# Tuning a minibinder against a Bacillales thymidine kinase

Target, thymidine kinase from Bacillales: MPTLKAKLVLNVGGMFASKSTALIAQGKRHLLAGHKVLFIKPDIDNRYSDEEIATHDGQKVLSTKISSDCLLNKAEHDSMLDADVILIDEVQFFDKSIVRLLKFLLGSGKVIYCSGLDMDYKGEPFDVTMYLMGIADEVNKLKAVCSDCGDDSYVTVKTSGSNNRVEIGSKDMYQPVCRSCYKKYQEVGQ

Starting binder, 63 residues: GKEEEFRKYFKSDEEFEEFLEWLEERQGSDQPIEELEDSLIIYLMDMFFYDKYGESMEKLGRI

A model of the two together, with the target as the first chain:
Amino acid sequence: MPTLKAKLVLNVGGMFASKSTALIAQGKRHLLAGHKVLFIKPDIDNRYSDEEIATHDGQKVLSTKISSDCLLNKAEHDSMLDADVILIDEVQFFDKSIVRLLKFLLGSGKVIYCSGLDMDYKGEPFDVTMYLMGIADEVNKLKAVCSDCGDDSYVTVKTSGSNNRVEIGSKDMYQPVCRSCYKKYQEVGQ
Amino acid sequence: GKEEEFRKYFKSDEEFEEFLEWLEERQGSDQPIEELEDSLIIYLMDMFFYDKYGESMEKLGRI
């Protein structure tokens, strides 16, 4: 019988790049193969009591929230060791300890899929996501469609004011743009 | 027990007590170390050493 080999696969892109759709599809393929699958998302301060990973088109799966510092309790540890495949959404919200968690899980023989934002609205890479791109076995850089011209997007810009690098919840405040169209937002956004 | 088994990775009883206090502070006292799996204890110890010294257990020569 073939056994799974440990690996790390990373889906990155902007807010509208369908990263959660890709993550859910990866998990469902493993469920069809008879593997035990665990979906995870970070437990963040601006939390909604949503225990699901959801997509724009209404797909959703149950997920387990873990602390952004990745300090596992016994139940979390046991669940991760019981799983064959672990899928982690929104990795940019974890601190650098996510790297240590992933190395632990890979050393335990797990197949891991992650999804996360590559850049903030100013085009600055998230440090965690950059590091994960360097250590992953596979990186899928997903693209949305530029709202201004229809080309492949480069970055997701804000259309309204905020102090936060990423605001969770409202997509009305953001739009994907290609590199060419991004220039006008850079001059305004400084 | 497990306290005696894992104390050997620490340079002193004081450092080990610091680990236990650090763990209790961050996760509470719901689960004594004796009830945790060895792999979880090692993971948590590595997190402690990184938090305190900025280095893994391996780089600090503890394993």
């Amino acid at each position: 019988m073939p056994t799974l080999k440990a690996k790390l696969v990373l889906n990155v892109g902007g807010m509208f790049a369908s990263k959660s759709t890709a993550l859910i599809a990866q998990g469902k393929r493993h469920l069809l193969a008879g593997h035990k699958v665990l979906f995870i998302k970070p437990d963040i301060d601006n939390r909604y009591s949503d225990e699901e990973i959801a997509t724009h088109d209404g797909q959703k799966v149950l997920s387990t929230k873990i602390s952004s510092d990745c300090l596992l309790n016994k139940a979390e540890h046991d669940s991760m060791l019981d799983a064959d495949v672990i899928l982690i959404d929104e990795v940019q919200f974890f601190d650098k300890s996510i790297v240590r968690l992933l190395k632990f899980l890979l050393g335990s023989g797990k197949v891991i899929y992650c999804s996360g934002l590559d850049m903030d609205y100013k085009g600055e890479p998230f440090d965690v996501t950059m590091y994960l791109m360097g250590i992953a076995d596979e990186v899928n850089k997903l693209k949305a469609v530029c709202s201004d011209c229809g080309d492949d997007s480069y970055v997701t810009v804000k259309t309204s004011g905020s102090n936060n690098r990423v605001e969770i919840g409202s997509k009305d405040m953001y739009q994907p743009v290609c590199r060419s169209c991004y220039k006008k937002y850079q001059e305004v956004g400084q | 027990g497990k306290e005696e088994e894992f104390r050997k990775y620490f340079k002193s009883d004081e450092e080990f007590e610091e680990f236990l206090e650090w763990l209790e502070e961050r996760q509470g006292s719901d689960q004594p170390i004796e009830e945790l799996e060895d792999s979880l204890i090692i993971y948590l110890m590595d997190m402690f050493f990184y938090d305190k010294y900025g280095e893994s257990m391996e780089k600090l020569g503890r394993i």

The target site comprises a loop and neighboring helices. Binder Tyr43 lies against target Leu72, Leu101 and Phe104 and hydrogen-bonds to the Cys70 backbone. Binder Leu40 rests on target Lys74 and His77, while binder Asp46 forms a salt bridge with target Arg100.

All structures and binding effects here are computed, not measured. Each mutant is built on and compared with the template, the best design so far.

## Glutamine 31 to lysine, glutamate 37 to glutamine, leucine 40 to valine, tyrosine 43 to serine

This mutant's predicted binding is far weaker than the template's. It has no reliable pose, so its contacts are unknown. Serine probably cannot fill the hydrophobic space that binder Tyr43 occupies, but any of the four replacements could contribute.

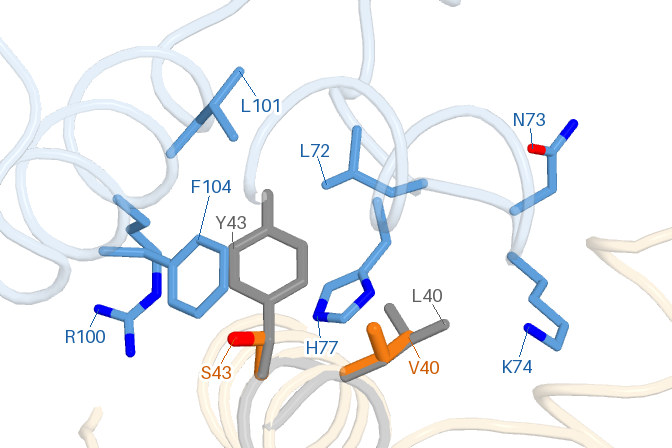
Leucine 40 to valine and tyrosine 43 to serine, overlaid on the earlier pose near target Leu72, His77 and Phe104, with old side chains gray, new ones orange and target residues blue. Here and below, any dashes link polar atoms that lie close in one sampled model; a bond that most other predictions lack is treated as absent in the text.

## Arginine 26 to glutamine, tyrosine 43 to phenylalanine, leucine 44 to glycine, methionine 47 to leucine

If these replacements were made, binding would probably be severely compromised. The mutant cannot be placed with confidence. Phenylalanine lacks the hydroxyl that likely links binder Tyr43 to target Cys70, and glycine may loosen the binder's third helix, though neither effect is isolated.

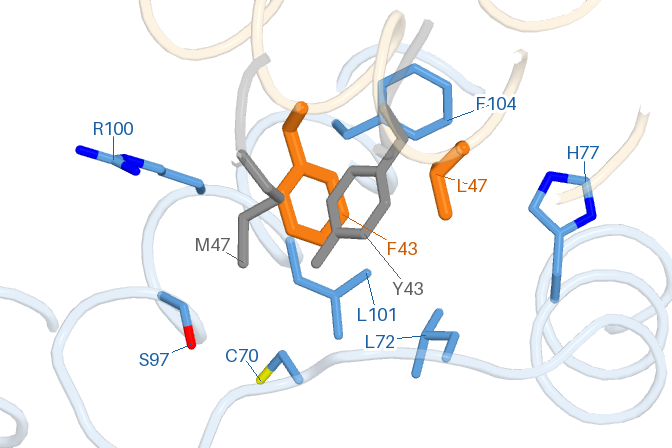
Tyrosine 43 to phenylalanine and methionine 47 to leucine, with target Cys70, Leu72, Arg100 and Phe104.

## Leucine 40 to phenylalanine

In silico, this mutant's affinity is about on par with the template's. The ring keeps contact with target His77 and trades Lys74 for Leu72. Binder Ser39 loses its hydrogen bond to His77, but binder Glu37 no longer sits near the like-charged target Asp78. These changes may cancel, and the template keeps leucine.

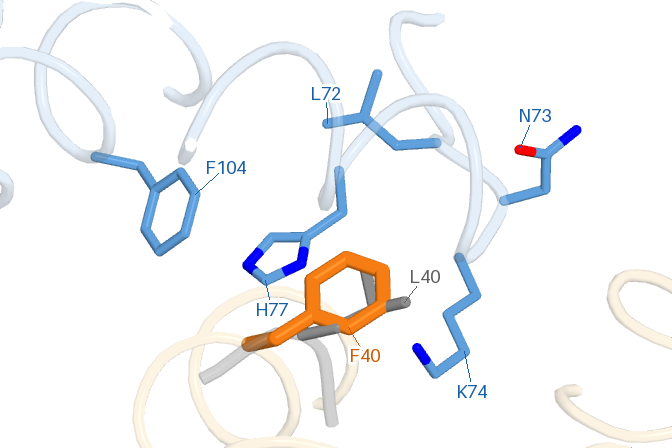
Leucine 40 to phenylalanine, with target Leu72, Lys74 and His77.

## Methionine 47 to glutamate

Changing methionine 47 to glutamate results in a predicted loss of affinity. Methionine lies against target Leu71 and Arg100, whereas the mutant has no dependable pose. A carboxylate may be poorly suited to the neighborhood of the target's nonpolar Leu71 and acidic Asp69.

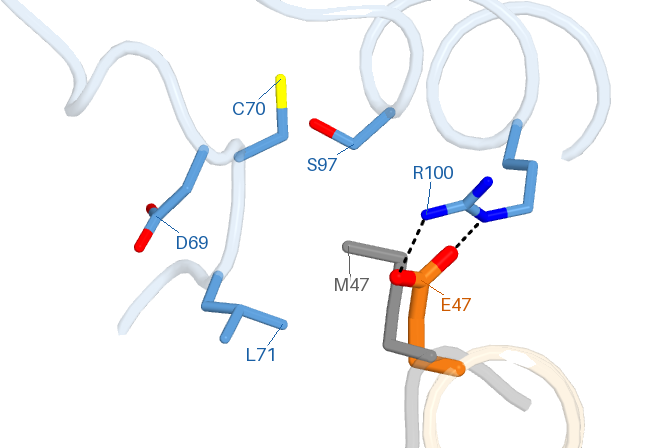
Methionine 47 to glutamate, with target Asp69, Leu71 and Arg100.

## Aspartate 51 to serine

For aspartate 51 to serine, the prediction is enhanced binding, and this mutant becomes the template. Neither side chain touches the target consistently, although binder Met47 gains contact with target Cys70. The benefit may be indirect, and the contacts do not establish its cause.

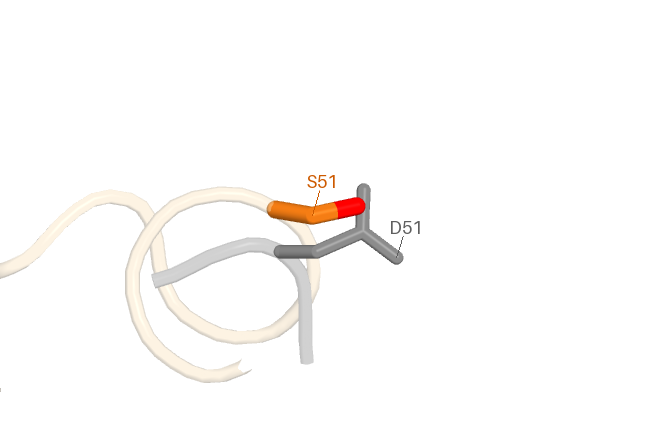
Aspartate 51 to serine, with no target residue near enough to draw.

## Glutamate 35 to aspartate, glutamate 37 to aspartate, leucine 40 to tyrosine, aspartate 46 to leucine

With these replacements in place, the binder is expected to bind far more loosely. Binder Tyr40 hydrogen-bonds to the target backbone at Leu72 and Lys74. Binder Asp37, like this template's glutamate, pairs with Lys74 but remains near target Asp78.

Binder Leu46 gives up the salt bridge to target Arg100 for contact with Phe104, and binder Gln27 and Ser39 lose hydrogen bonds. The losses plausibly outweigh the gains, but no single replacement can be blamed.

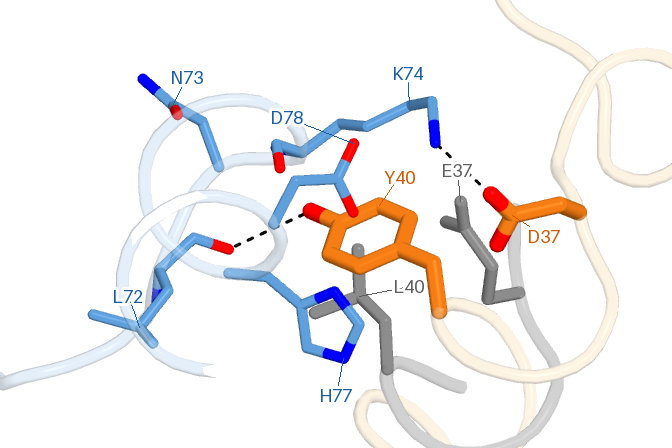
Leucine 40 to tyrosine and glutamate 37 to aspartate, with target Leu72, Lys74, His77 and Asp78.

## Glutamine 27 to methionine

The glutamine 27 to methionine mutant has much weaker modelled binding than the template. A hydrogen bond to the target's Leu72 backbone gives way to packing against Asn73 and Lys74. Binder Ser39 also loses its bond to target His77, and binder Leu40 its contact with Lys74, so the cost may come from disturbing the wider interface.

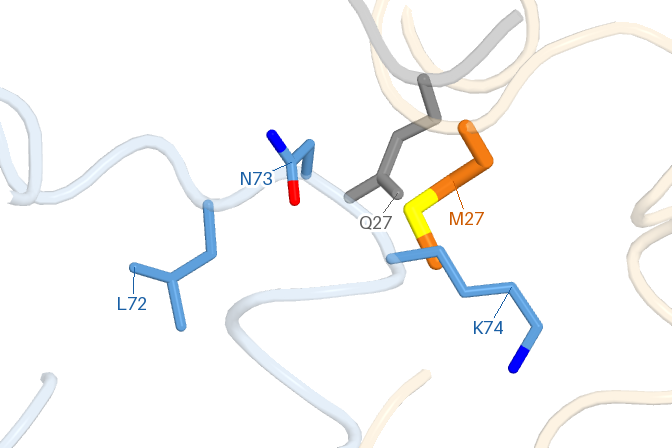
Glutamine 27 to methionine, with the old binder overlaid on the new pose beside target Leu72, Asn73 and Lys74.

## Glutamate 37 to proline

Changing glutamate 37 to proline would probably improve binding, and the replacement joins Ser51 in the template. In this binder loop, glutamate forms a salt bridge with target Lys74 and touches His77, but lies close to Asp78. Proline nestles against Lys74 and His77 without a charge. Relief from repulsion, perhaps with a stiffer loop, seems worth more than the salt bridge.

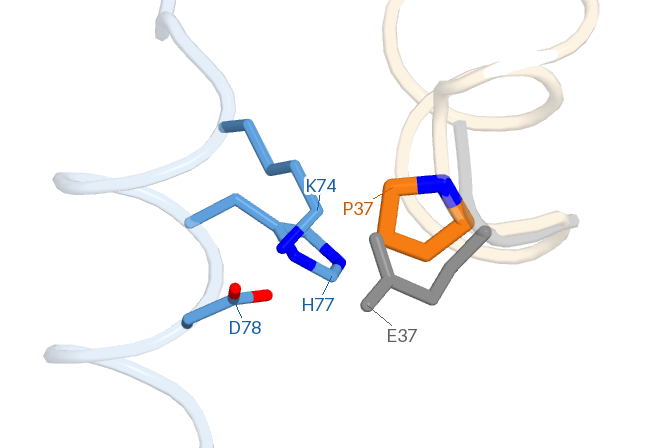
Glutamate 37 to proline, with target Lys74, His77 and Asp78.

## Tyrosine 43 to tryptophan

In silico, affinity declines sharply with tyrosine 43 to tryptophan. The larger ring keeps tyrosine's contacts and adds target Arg100. However, binder Met47 loses target Ser97 and Arg100, and binder Trp22 loses target Leu71, which binder Gln27 now touches. The bulk may unsettle its neighbors, though the contacts hardly explain so large a decline.

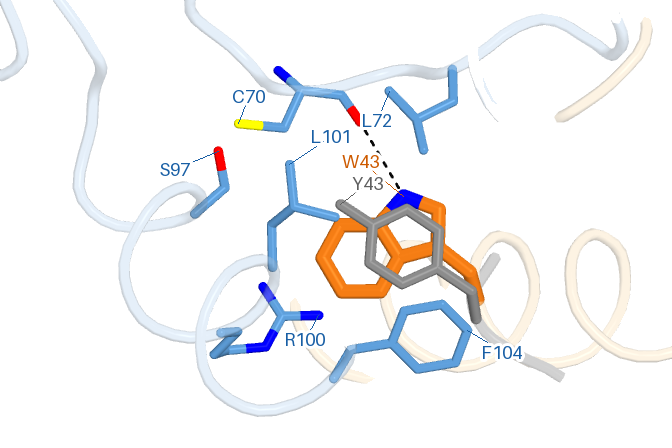
Tyrosine 43 to tryptophan, with target Cys70, Leu72, Arg100 and Phe104.

## Leucine 44 to glutamate

As a result of changing leucine 44 to glutamate, much of the predicted affinity is lost. Leucine, in the third helix, only grazes target Leu71 and Leu72, while glutamate gains a hydrogen bond to the Leu72 backbone. Partly burying a charge beside these leucines probably costs more than the bond returns.

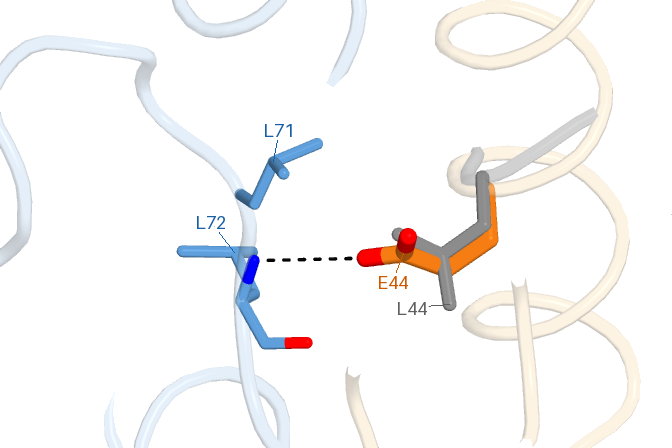
Leucine 44 to glutamate, with target Leu71 and Leu72.

## Leucine 40 to phenylalanine, alongside Pro37 and Ser51

On the current template, the prediction for leucine 40 to phenylalanine is reduced binding. The ring adds contact with target Leu72 and Asn73, but the backbone hydrogen bond to His77 disappears. Earlier, relief of the repulsion at binder Glu37 may have offset that loss; with Pro37, there is none to relieve.

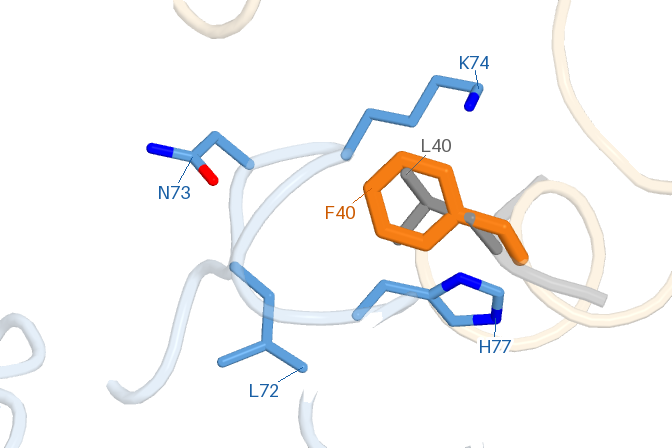
Leucine 40 to phenylalanine, with target Leu72, Asn73, Lys74 and His77.

## Serine 39 to glutamate

Once serine 39 is changed to glutamate, the binder is expected to hold the target more loosely. Glutamate leans on target His77 and Leu81, but the hydrogen bonds to His77 from serine and from the binder's Leu40 backbone both vanish. A small polar side chain seems to fit this end of the third helix better.

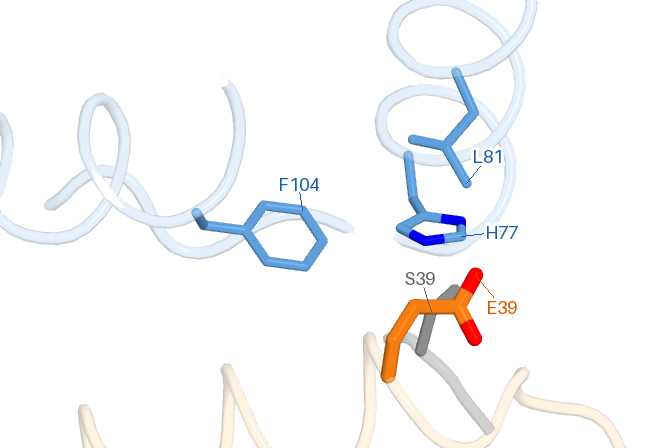
Serine 39 to glutamate, with target His77, Leu81 and Phe104.

## Glutamate 5 to lysine, arginine 26 to lysine, glutamine 27 to leucine, methionine 47 to lysine

This mutant's computed binding is stronger than the template's, and all four replacements are carried forward. Binder Lys47 keeps target Leu71 and exchanges methionine's other contacts for a hydrogen bond to the Asp69 backbone. In the second helix, binder Lys26 stays on Leu71, while binder Trp22 leaves it.

Binder Leu27 trades the bond to target Leu72 for contact with Asn73, and binder Gln31 gains a hydrogen bond to the target's Lys74 backbone. Binder Lys5 makes no lasting contact. Credit cannot be divided, but the bond from binder Gln27 appears dispensable in this setting.

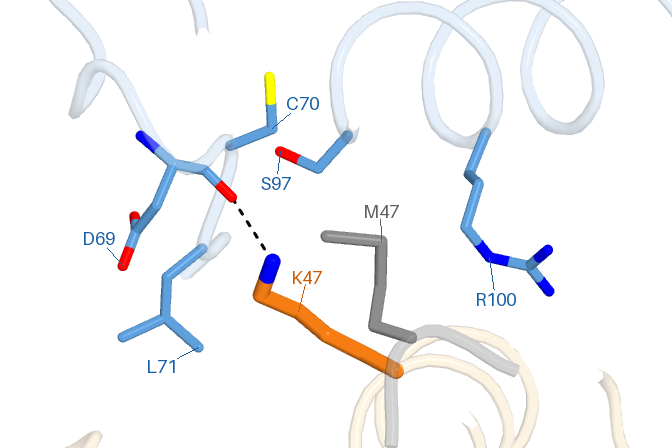
Methionine 47 to lysine, with target Asp69, Cys70, Leu71 and Arg100.

## Leucine 27 to phenylalanine, proline 37 to alanine, leucine 40 to valine, aspartate 46 to serine

These replacements would probably compromise binding badly. No trustworthy pose emerges. Serine cannot form the salt bridge to target Arg100, and alanine and valine may cover target Lys74 and His77 less well, but the individual effects are unknown.

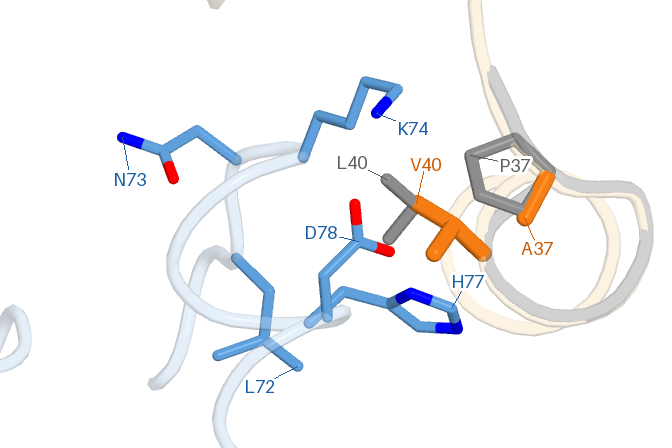
Leucine 40 to valine and proline 37 to alanine, overlaid on the earlier pose near target Lys74, His77 and Asp78.

## Glutamine 31 to asparagine

In silico, glutamine 31 to asparagine lowers affinity relative to the template. This loop residue loses its hydrogen bond to the target's Lys74 backbone and finds no steady partner. Shorter by one methylene, asparagine probably cannot reach.

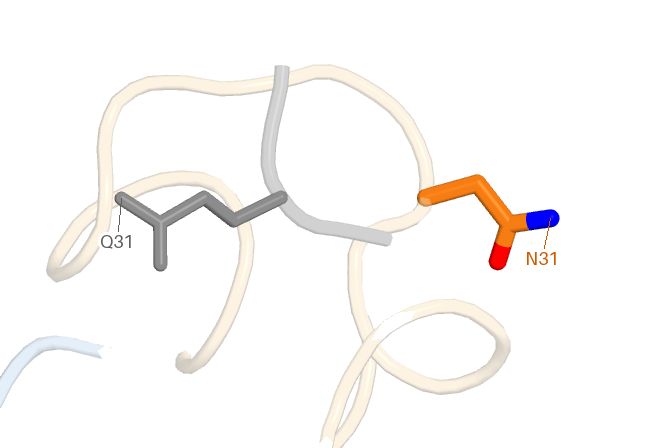
Glutamine 31 to asparagine, with the old binder overlaid on the new pose and no target residue near enough to draw.

## The resulting design

Best design overall: GKEEKFRKYFKSDEEFEEFLEWLEEKLGSDQPIEELPDSLIIYLMDKFFYSKYGESMEKLGRI

It carries Lys5, Lys26, Leu27, Pro37, Lys47 and Ser51. Its predicted binding is far better than the starting binder's, and its interface is modelled with confidence.

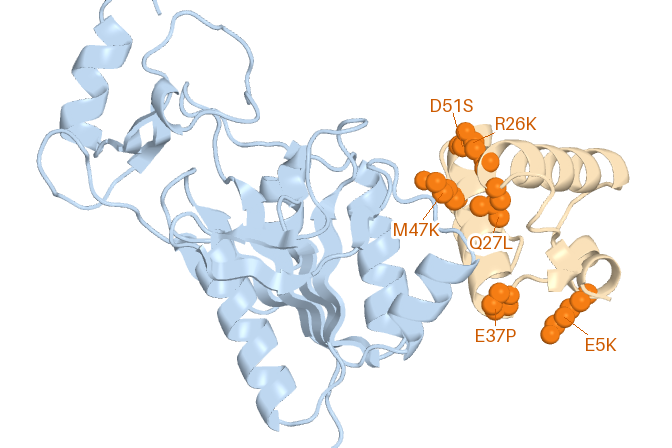
The whole final complex, with the target pale blue, the binder pale orange and side chains that differ from the start as orange spheres.

## What this target wants from a binder

The predictions favor an interface carried by the binder's third helix: small, polar Ser39 and aliphatic Leu40 at target His77, and Tyr43 against target Leu72, Leu101 and Phe104. Acidic Asp46 and aromatic Tyr50 on the binder meet target Arg100, although neither is tested alone.

Around this core, they favor uncharged Pro37 near target Asp78, Gln31 long enough to reach the target's Lys74 backbone, and serine over aspartate at binder position 51. Binder Lys26, Leu27 and Lys47 line the target loop, but are supported only as a set with Lys5.

The predictions argue against glutamate at binder positions 39, 44 and 47, methionine at 27, tryptophan at 43 and aromatic rings at 40. Several of these add contacts yet lower predicted affinity, so weigh each new contact against what it displaces and any charge it buries.